# Designing a nanobody against a Paraburkholderia response regulator

The target is a response regulator receiver domain-containing protein from Paraburkholderia.

Target sequence: MTMTHTMPAIRVLLVDDNADATAALGTLLELEGHEVKRAQSGPDALSIVESFTPDVALIDITMPGMDGIELAQLLRLRAQCSQTKLVALTGYTDAASRFQTDERVFDCHLTKPLSLDDLADVMRRS

Starting nanobody, numbered sequentially like the target: QVQLQESGGGLVQAGGSLRLSCAASGNIDSRIAMGWYRQAPGKEREFVAAIVWSQGTDYADSVKGRFTISRDNAKNTVYLQMNSLKPEDTAVYYCASLNGKYWGQGTQVTVSS

In silico complex, binder last:
Amino acid sequence: MTMTHTMPAIRVLLVDDNADATAALGTLLELEGHEVKRAQSGPDALSIVESFTPDVALIDITMPGMDGIELAQLLRLRAQCSQTKLVALTGYTDAASRFQTDERVFDCHLTKPLSLDDLADVMRRS
Amino acid sequence: QVQLQESGGGLVQAGGSLRLSCAASGNIDSRIAMGWYRQAPGKEREFVAAIVWSQGTDYADSVKGRFTISRDNAKNTVYLQMNSLKPEDTAVYYCASLNGKYWGQGTQVTVSS
């Protein structure tokens, strides 16, 4: 059987105020062959996208100051991010249903902690 | 029901300044970003500036360094400070929620050469 990971290398933006979470996930994605930029805040992410056009942005919703919903709204305004898939990362118990109601800011959401299957599924979705 | 009301437009000479205000009435979800759009005669409406509740901002390239968006969350009011105005800034300026749900009626800004 040739159950292969056939996704081409893509550009990933990781946004999570937890440095350990971004480092671990970033390493996983780099091992899968992707180009990864990491941000620990909304403003940091906005600065990064000035020179880095992600194919997908994985955004922790719950961040101090500018939260993931606010960040996603500003990312939607950037012409270079018009094709970027915006993915909400949420904790186990929350907030995903509340944050995804009425606004349709995110293209989809994932619950932390992420699995390899979750990541592959998100990256294959069009 | 939410209503947005712009004010502060007018006629100004090139190089001048204006400050627009947008007062919101009613219940807007504080997480919804607010912004300004503009439409010149015969052209499509274009994005100008946005601000989120936490005060993060974004601007169209054509206005960066000249325009400043701000908000007073206690007054539920958003402002656009427009400096170094050019004739190409002439347009009707609209306050809007960035989800496209709420729009003001617009205020005319005219910049004469």

All structures and binding effects described here are computed, not measured.

## Design 1: Ala50Asp + Asp58Ala + Asn99Leu

The starting nanobody is the first working design. Its Ala50 grazes target Leu74 and Leu77, Asp58 forms a salt bridge with target Arg78, and Asn99 brushes target Glu103.

Per the model, these replacements probably impair recognition severely, so they are dropped. No reliable binding position emerges. Removing a salt bridge and placing a charge beside leucines could both contribute.

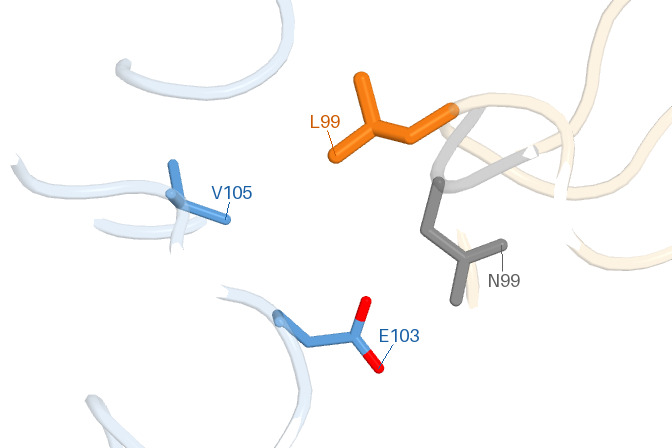
Asn99Leu, overlaid on the earlier pose near target Glu103 and Val105, with the old side chain gray, the new one orange and target residues blue. Each close-up shows one of several predicted models, with close polar atoms joined by dashes; the text counts only contacts that most of the models share.

## Design 2: Ala33Val + Asn99Ser

Binder Ala33, in CDR1, rests against target Gln73 and makes a backbone hydrogen bond to it. Asn99, in CDR3, hardly reaches target Glu103.

Due to this pair, the predicted interaction is undermined, and neither replacement is kept. The binder's placement is uncertain, but branched valine may fit poorly where alanine sits close to the target.

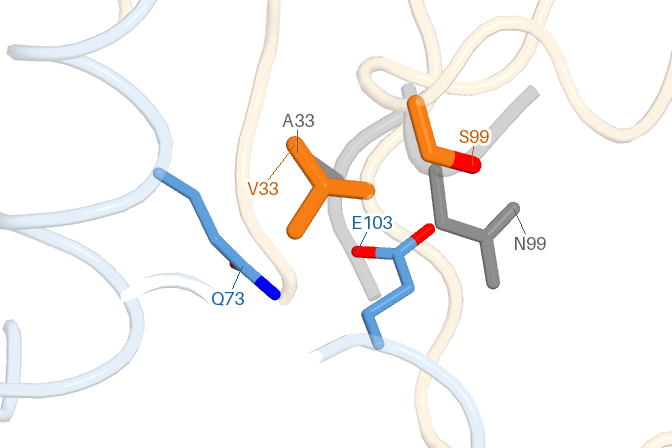
Ala33Val + Asn99Ser with target Gln73 and Glu103.

## Design 3: Arg31Ile + Ser54Arg + Leu98Asn

Binder Arg31 pairs with target Asp67, touches target Phe99 and makes a backbone hydrogen bond to target Gln73. Ser54 hydrogen-bonds to target Glu70, and Leu98 lies against target Leu77.

Where these replacements are made, predicted affinity falls steeply, and the working design stands. No dependable complex forms in the model, perhaps because a charge pair and a hydrophobic contact are surrendered together.

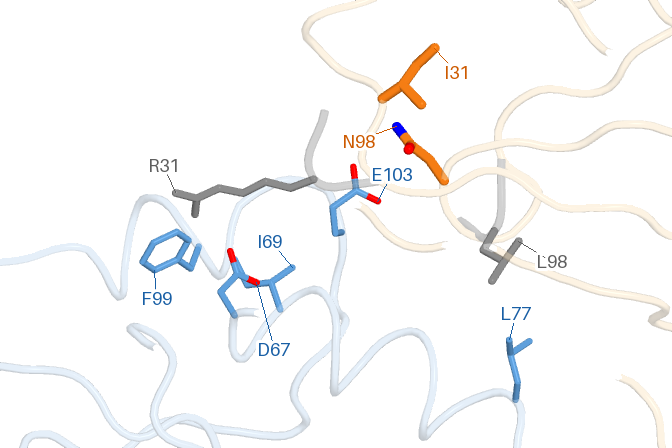
Arg31Ile + Leu98Asn, overlaid on the earlier pose near target Asp67, Leu77 and Phe99.

## Design 4: Val52Leu + Trp53His + Thr57Ile

In CDR2, Val52 contacts target Glu70 and Leu74, and Trp53 makes a backbone hydrogen bond to that glutamate. Thr57 has no consistent partner.

For this variant, predicted affinity declines sharply, and it is discarded. Its orientation is unresolved, though the longer leucine may crowd the target helix.

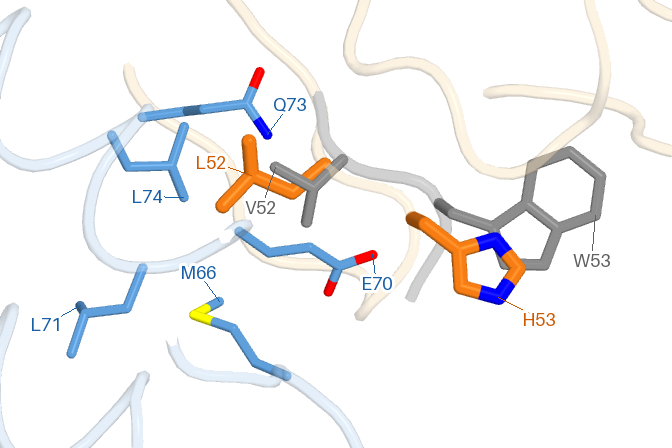
Val52Leu + Trp53His, overlaid on the earlier pose near target Glu70, Gln73 and Leu74.

## Design 5: Ser54Arg + Asn99Ser + Gly100Leu

Binder Ser54 hydrogen-bonds to target Glu70, Asn99 skims target Glu103, and Gly100 makes no lasting contact.

Per the model, this combination probably enhances recognition, and it becomes the working design. The binder repositions. Arg54 forms salt bridges with target Asp67 and Glu70, Ser99 meets target Arg76, and Leu100 covers target Leu77 and Ala79. Framework Tyr37 gains hydrogen bonds to the target backbone, while the backbone bonds of binder Ala33 and Trp53 disappear.

Arginine suits the acidic patch, and leucine the nonpolar one. Yet Ser54Arg and Asn99Ser each appeared in an unsuccessful design, so their value may depend on the accompanying replacements.

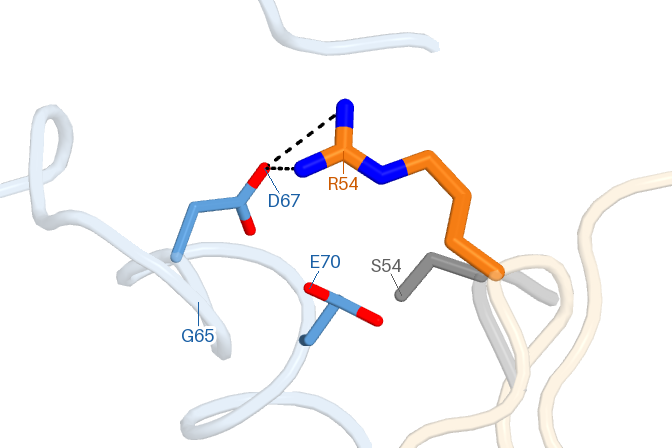
Ser54Arg with target Gly65, Asp67 and Glu70, the old binder overlaid on the new pose.

## Design 6: Arg31Lys + Gly35Phe + Gly56Ala

Binder Arg31 now only brushes target Gln73. Gly35 lies near target Leu77, and Gly56 near target Met66, Glu70 and Leu74.

Due to these replacements, the modelled interaction is badly undermined, and none is retained. With no credible arrangement to inspect, one possibility is that a phenyl ring cannot fit in glycine's place.

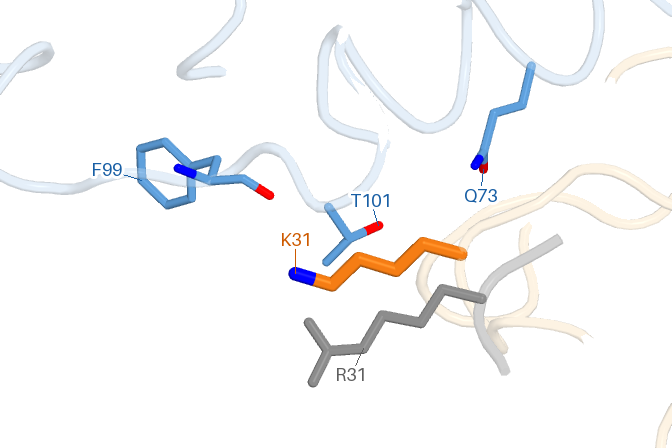
Arg31Lys, overlaid on the earlier pose near target Gln73, Phe99 and Thr101.

## Design 7: Ala50Ile + Ile51Ala + Leu100Pro

Binder Ala50 sits against target Leu77, Ile51 grazes target Leu74, and Leu100 contacts target Leu77 and Ala79.

Where this trio is introduced, expected affinity drops markedly, so Design 5 remains the working design. The model cannot place the binder reliably. Isoleucine may overfill position 50, while proline shortens the side chain at 100 and constrains CDR3.

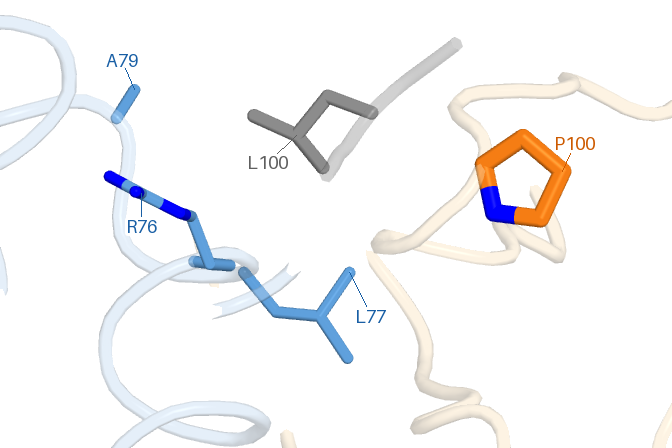
Leu100Pro, overlaid on the earlier pose near target Arg76, Leu77 and Ala79.

## Design 8: Arg31Lys + Thr57Leu + Asp58Gly

Binder Arg31 skims target Gln73, and Thr57 skims target Leu46, Met66 and Leu74. Asp58 touches target Leu46 and Leu74 while pairing with target Arg78.

For this variant, computed affinity declines greatly, and it is set aside. No clear binding mode appears. As in Design 1, loss of the aspartate's salt bridge is a plausible but unisolated cause.

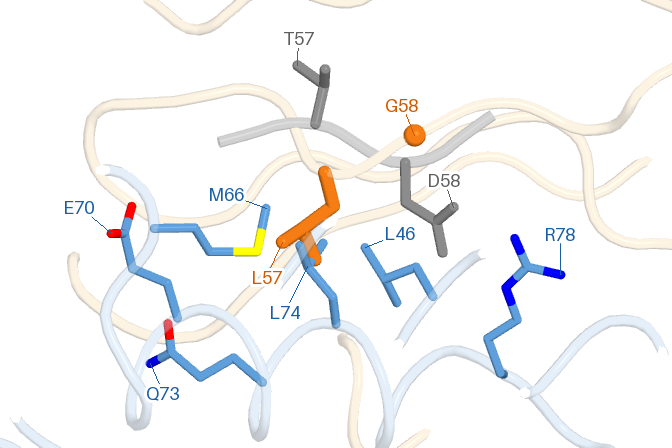
Thr57Leu + Asp58Gly, overlaid on the earlier pose near target Leu46, Leu74 and Arg78.

## Design 9: Met34Phe + Gly35Trp + Ser97Thr

Binder Met34 and Gly35, in CDR1, and Ser97, in CDR3, all make marginal contact with target Leu77.

Per the model, these replacements probably impair recognition heavily, and they are rejected. The complex is poorly defined. Every side chain grows, possibly blocking the space that the target leucine occupies.

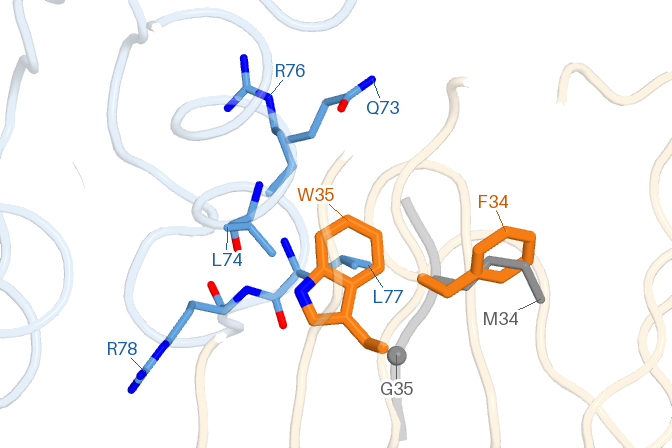
Met34Phe + Gly35Trp, overlaid on the earlier pose near target Leu74, Arg76 and Leu77.

## Design 10: Ala50Gly + Gly56Ser

Binder Ala50 contacts target Leu77, while Gly56 only approaches target Met66, Glu70 and Leu74.

Due to this pair, the predicted interaction is reinforced, giving a new working design. Ser56 rests against target Met66 and Glu70 and hydrogen-bonds to the glutamate. Gly50 touches the target only lightly, and Ala33 gains contact with target Leu77, although Tyr37 loses its bond to target Ala79 and Ser99 loosens from target Arg76. The added hydroxyl and the extra room may both help.

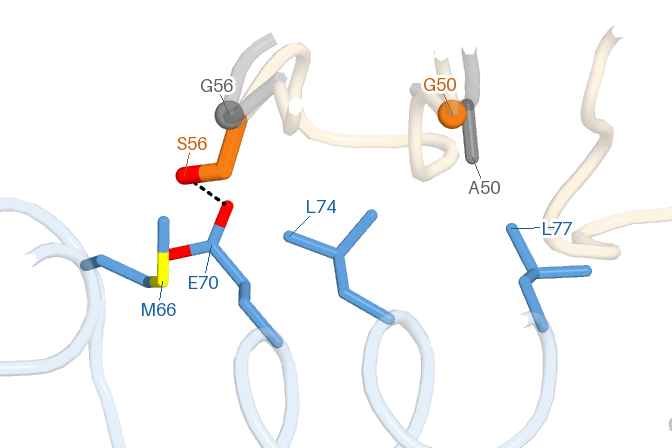
Ala50Gly + Gly56Ser with target Met66, Glu70, Leu74 and Leu77.

## Design 11: Gly35Val + Leu100Trp

Binder Gly35 borders target Leu77, and Leu100 lies across target Leu77 and Ala79.

Where these replacements are made, predicted affinity falls considerably, and neither is adopted. The binder moves, leaving Trp100 without a stable partner and Val35 still only grazing target Leu77. Binder Arg31 and Trp53 find new contacts, but Ala33, Tyr37 and Phe47 lose contacts at target Leu77 and Arg78. Added bulk probably disrupts the fit there.

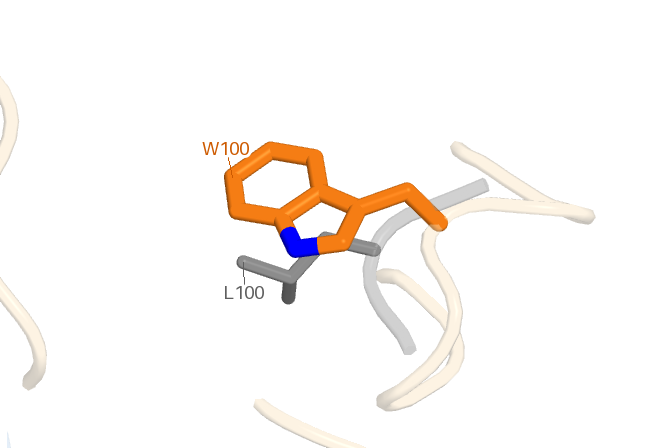
Leu100Trp, with the old binder overlaid on the new pose and no target residue close enough to draw.

## Design 12: Ile51Leu + Ser56Ala + Ser99Asp

Binder Ile51 brushes target Leu74 and Leu77, Ser56 hydrogen-bonds to target Glu70, and Ser99 lightly touches target Arg76.

For this variant, predicted affinity declines substantially, so Design 10 stays. Leu51 changes little, Ala56 keeps its packing without the hydrogen bond, and Asp99 forms no salt bridge with target Arg76. Binder Arg54 also loses its pairing with target Glu70, and Leu100 its hydrophobic contacts. The cost probably reflects weakening in both CDR2 and CDR3.

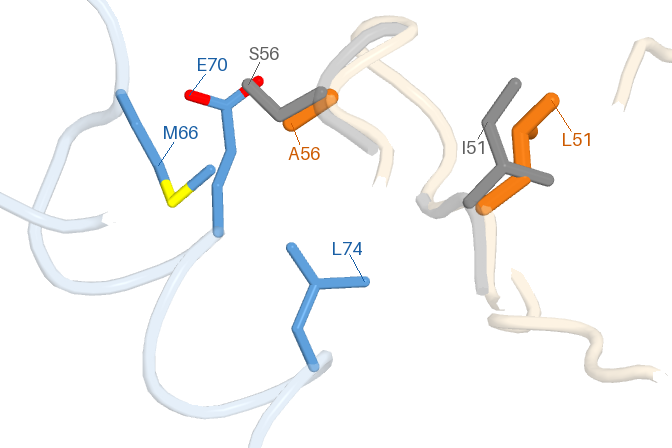
Ile51Leu + Ser56Ala with target Met66, Glu70 and Leu74.

## Design 13: Gly50Ile + Ser99Asn

Binder Gly50 lies close to target Leu74 and Leu77, and Ser99 skims target Arg76.

Per the model, this pair probably impairs recognition strongly, and it is dropped. No trustworthy placement results. Isoleucine again may crowd the target leucines, though the return to asparagine could also matter.

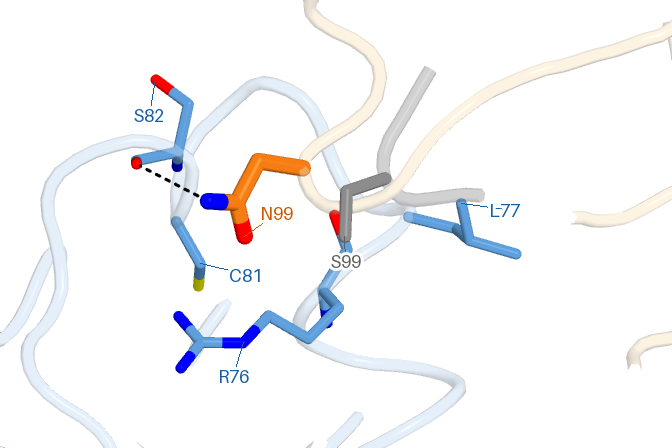
Ser99Asn with target Arg76, Leu77, Cys81 and Ser82.

## Design 14: Ile32Asn + Val52Thr + Tyr59Glu

Binder Ile32 has no regular partner, Val52 contacts target Glu70, Gln73 and Leu74, and Tyr59 grazes target Glu50 and Arg78.

Due to these replacements, the modelled interaction is reinforced, and all are carried forward. Thr52 keeps contact with target Glu70 and Leu74 and adds a hydrogen bond to the glutamate. Asn32 and Glu59 gain nothing evident. Ser99 returns to target Arg76, while binder Asp29 approaches the like-charged target Asp102. Threonine, shaped like valine but bearing a hydroxyl, offers the likeliest explanation, although it is not tested alone.

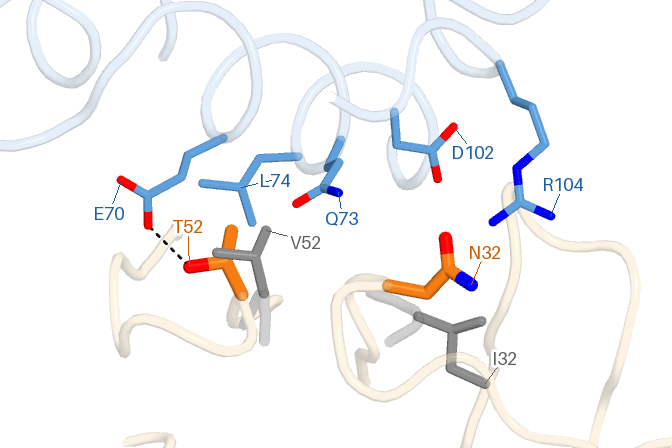
Ile32Asn + Val52Thr with target Glu70, Gln73, Leu74 and Asp102.

## Design 15: Ala33Val + Gly50Ala + Lys101Glu

Binder Ala33 rests against target Gln73 and Leu77, Gly50 borders target Leu74 and Leu77, and Lys101 has no persistent contact.

Where these replacements are made, expected affinity drops steeply, and the working design is unchanged. Val33 touches only target Gln73, while Ala50 and Glu101 behave like their predecessors. Trp53 gains contacts, but Ser56 loses its packing against target Glu70, and Ser99 against target Arg76. Valine is again a suspect, though the charge reversal may contribute.

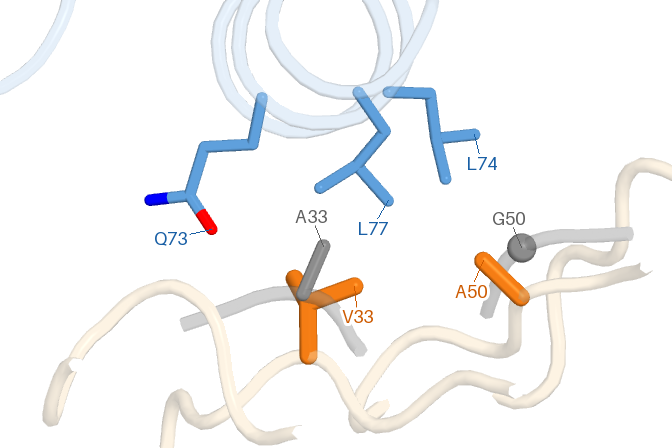
Ala33Val + Gly50Ala with target Gln73, Leu74 and Leu77.

## Design 16: Met34Arg + Gly50Ala

Binder Met34 brushes target Leu77, and Gly50 brushes target Leu74 and Leu77.

For this variant, predicted affinity holds roughly steady, so the working design is kept. Both new residues remain marginal contacts, though binder Ala33 and Phe47 loosen from target Leu77. Alanine seems tolerable at position 50, pointing to the other replacements as the trouble in Design 15.

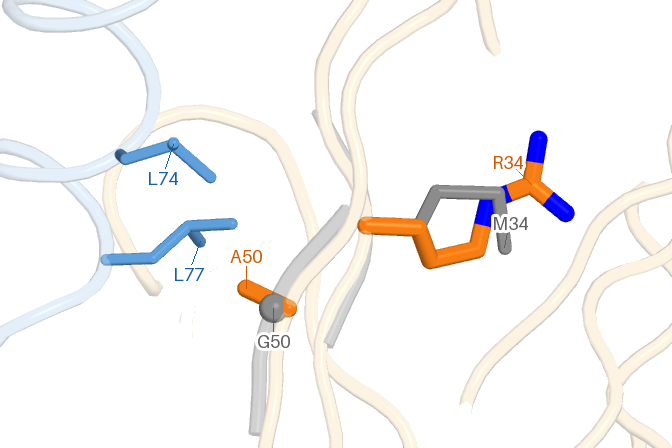
Met34Arg + Gly50Ala with target Leu74 and Leu77.

## What the target wants from a binder

Design 14 is the best overall, with a confidently modelled interface and a far better predicted outcome than the starting nanobody.

Its sequence is: QVQLQESGGGLVQAGGSLRLSCAASGNIDSRNAMGWYRQAPGKEREFVAGITWRQSTDEADSVKGRFTISRDNAKNTVYLQMNSLKPEDTAVYYCASLSLKYWGQGTQVTVSS

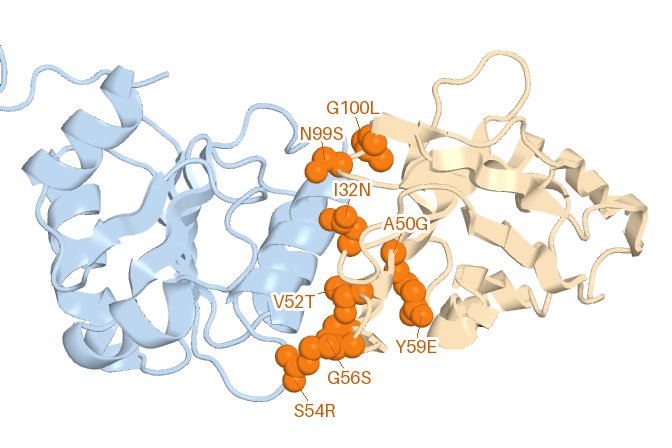
The final complex, with the target pale blue, the binder pale orange and side chains that differ from the start as orange spheres.

The predictions favor a CDR2 that complements the target's acidic patch: Arg54 pairs with target Asp67 and Glu70, while the small hydroxyl residues Thr52 and Ser56 hydrogen-bond to that glutamate. Acidic Asp58 pairs with target Arg78 and touches target Leu46 and Leu74.

Around target Leu77, they favor a close fit from binder Ala33, Phe47 and Leu100, with Tyr37 bonding to the target backbone and small Ser99 beside target Arg76. Binder position 35 appears to need glycine, and position 50 glycine or alanine.

The predictions argue against enlarging binder positions 33 and 35, putting isoleucine or aspartate at 50, removing the charge at 58 or the hydroxyl at 56, and placing proline or tryptophan at 100. Because replacements are always tested in groups, each preference remains an inference.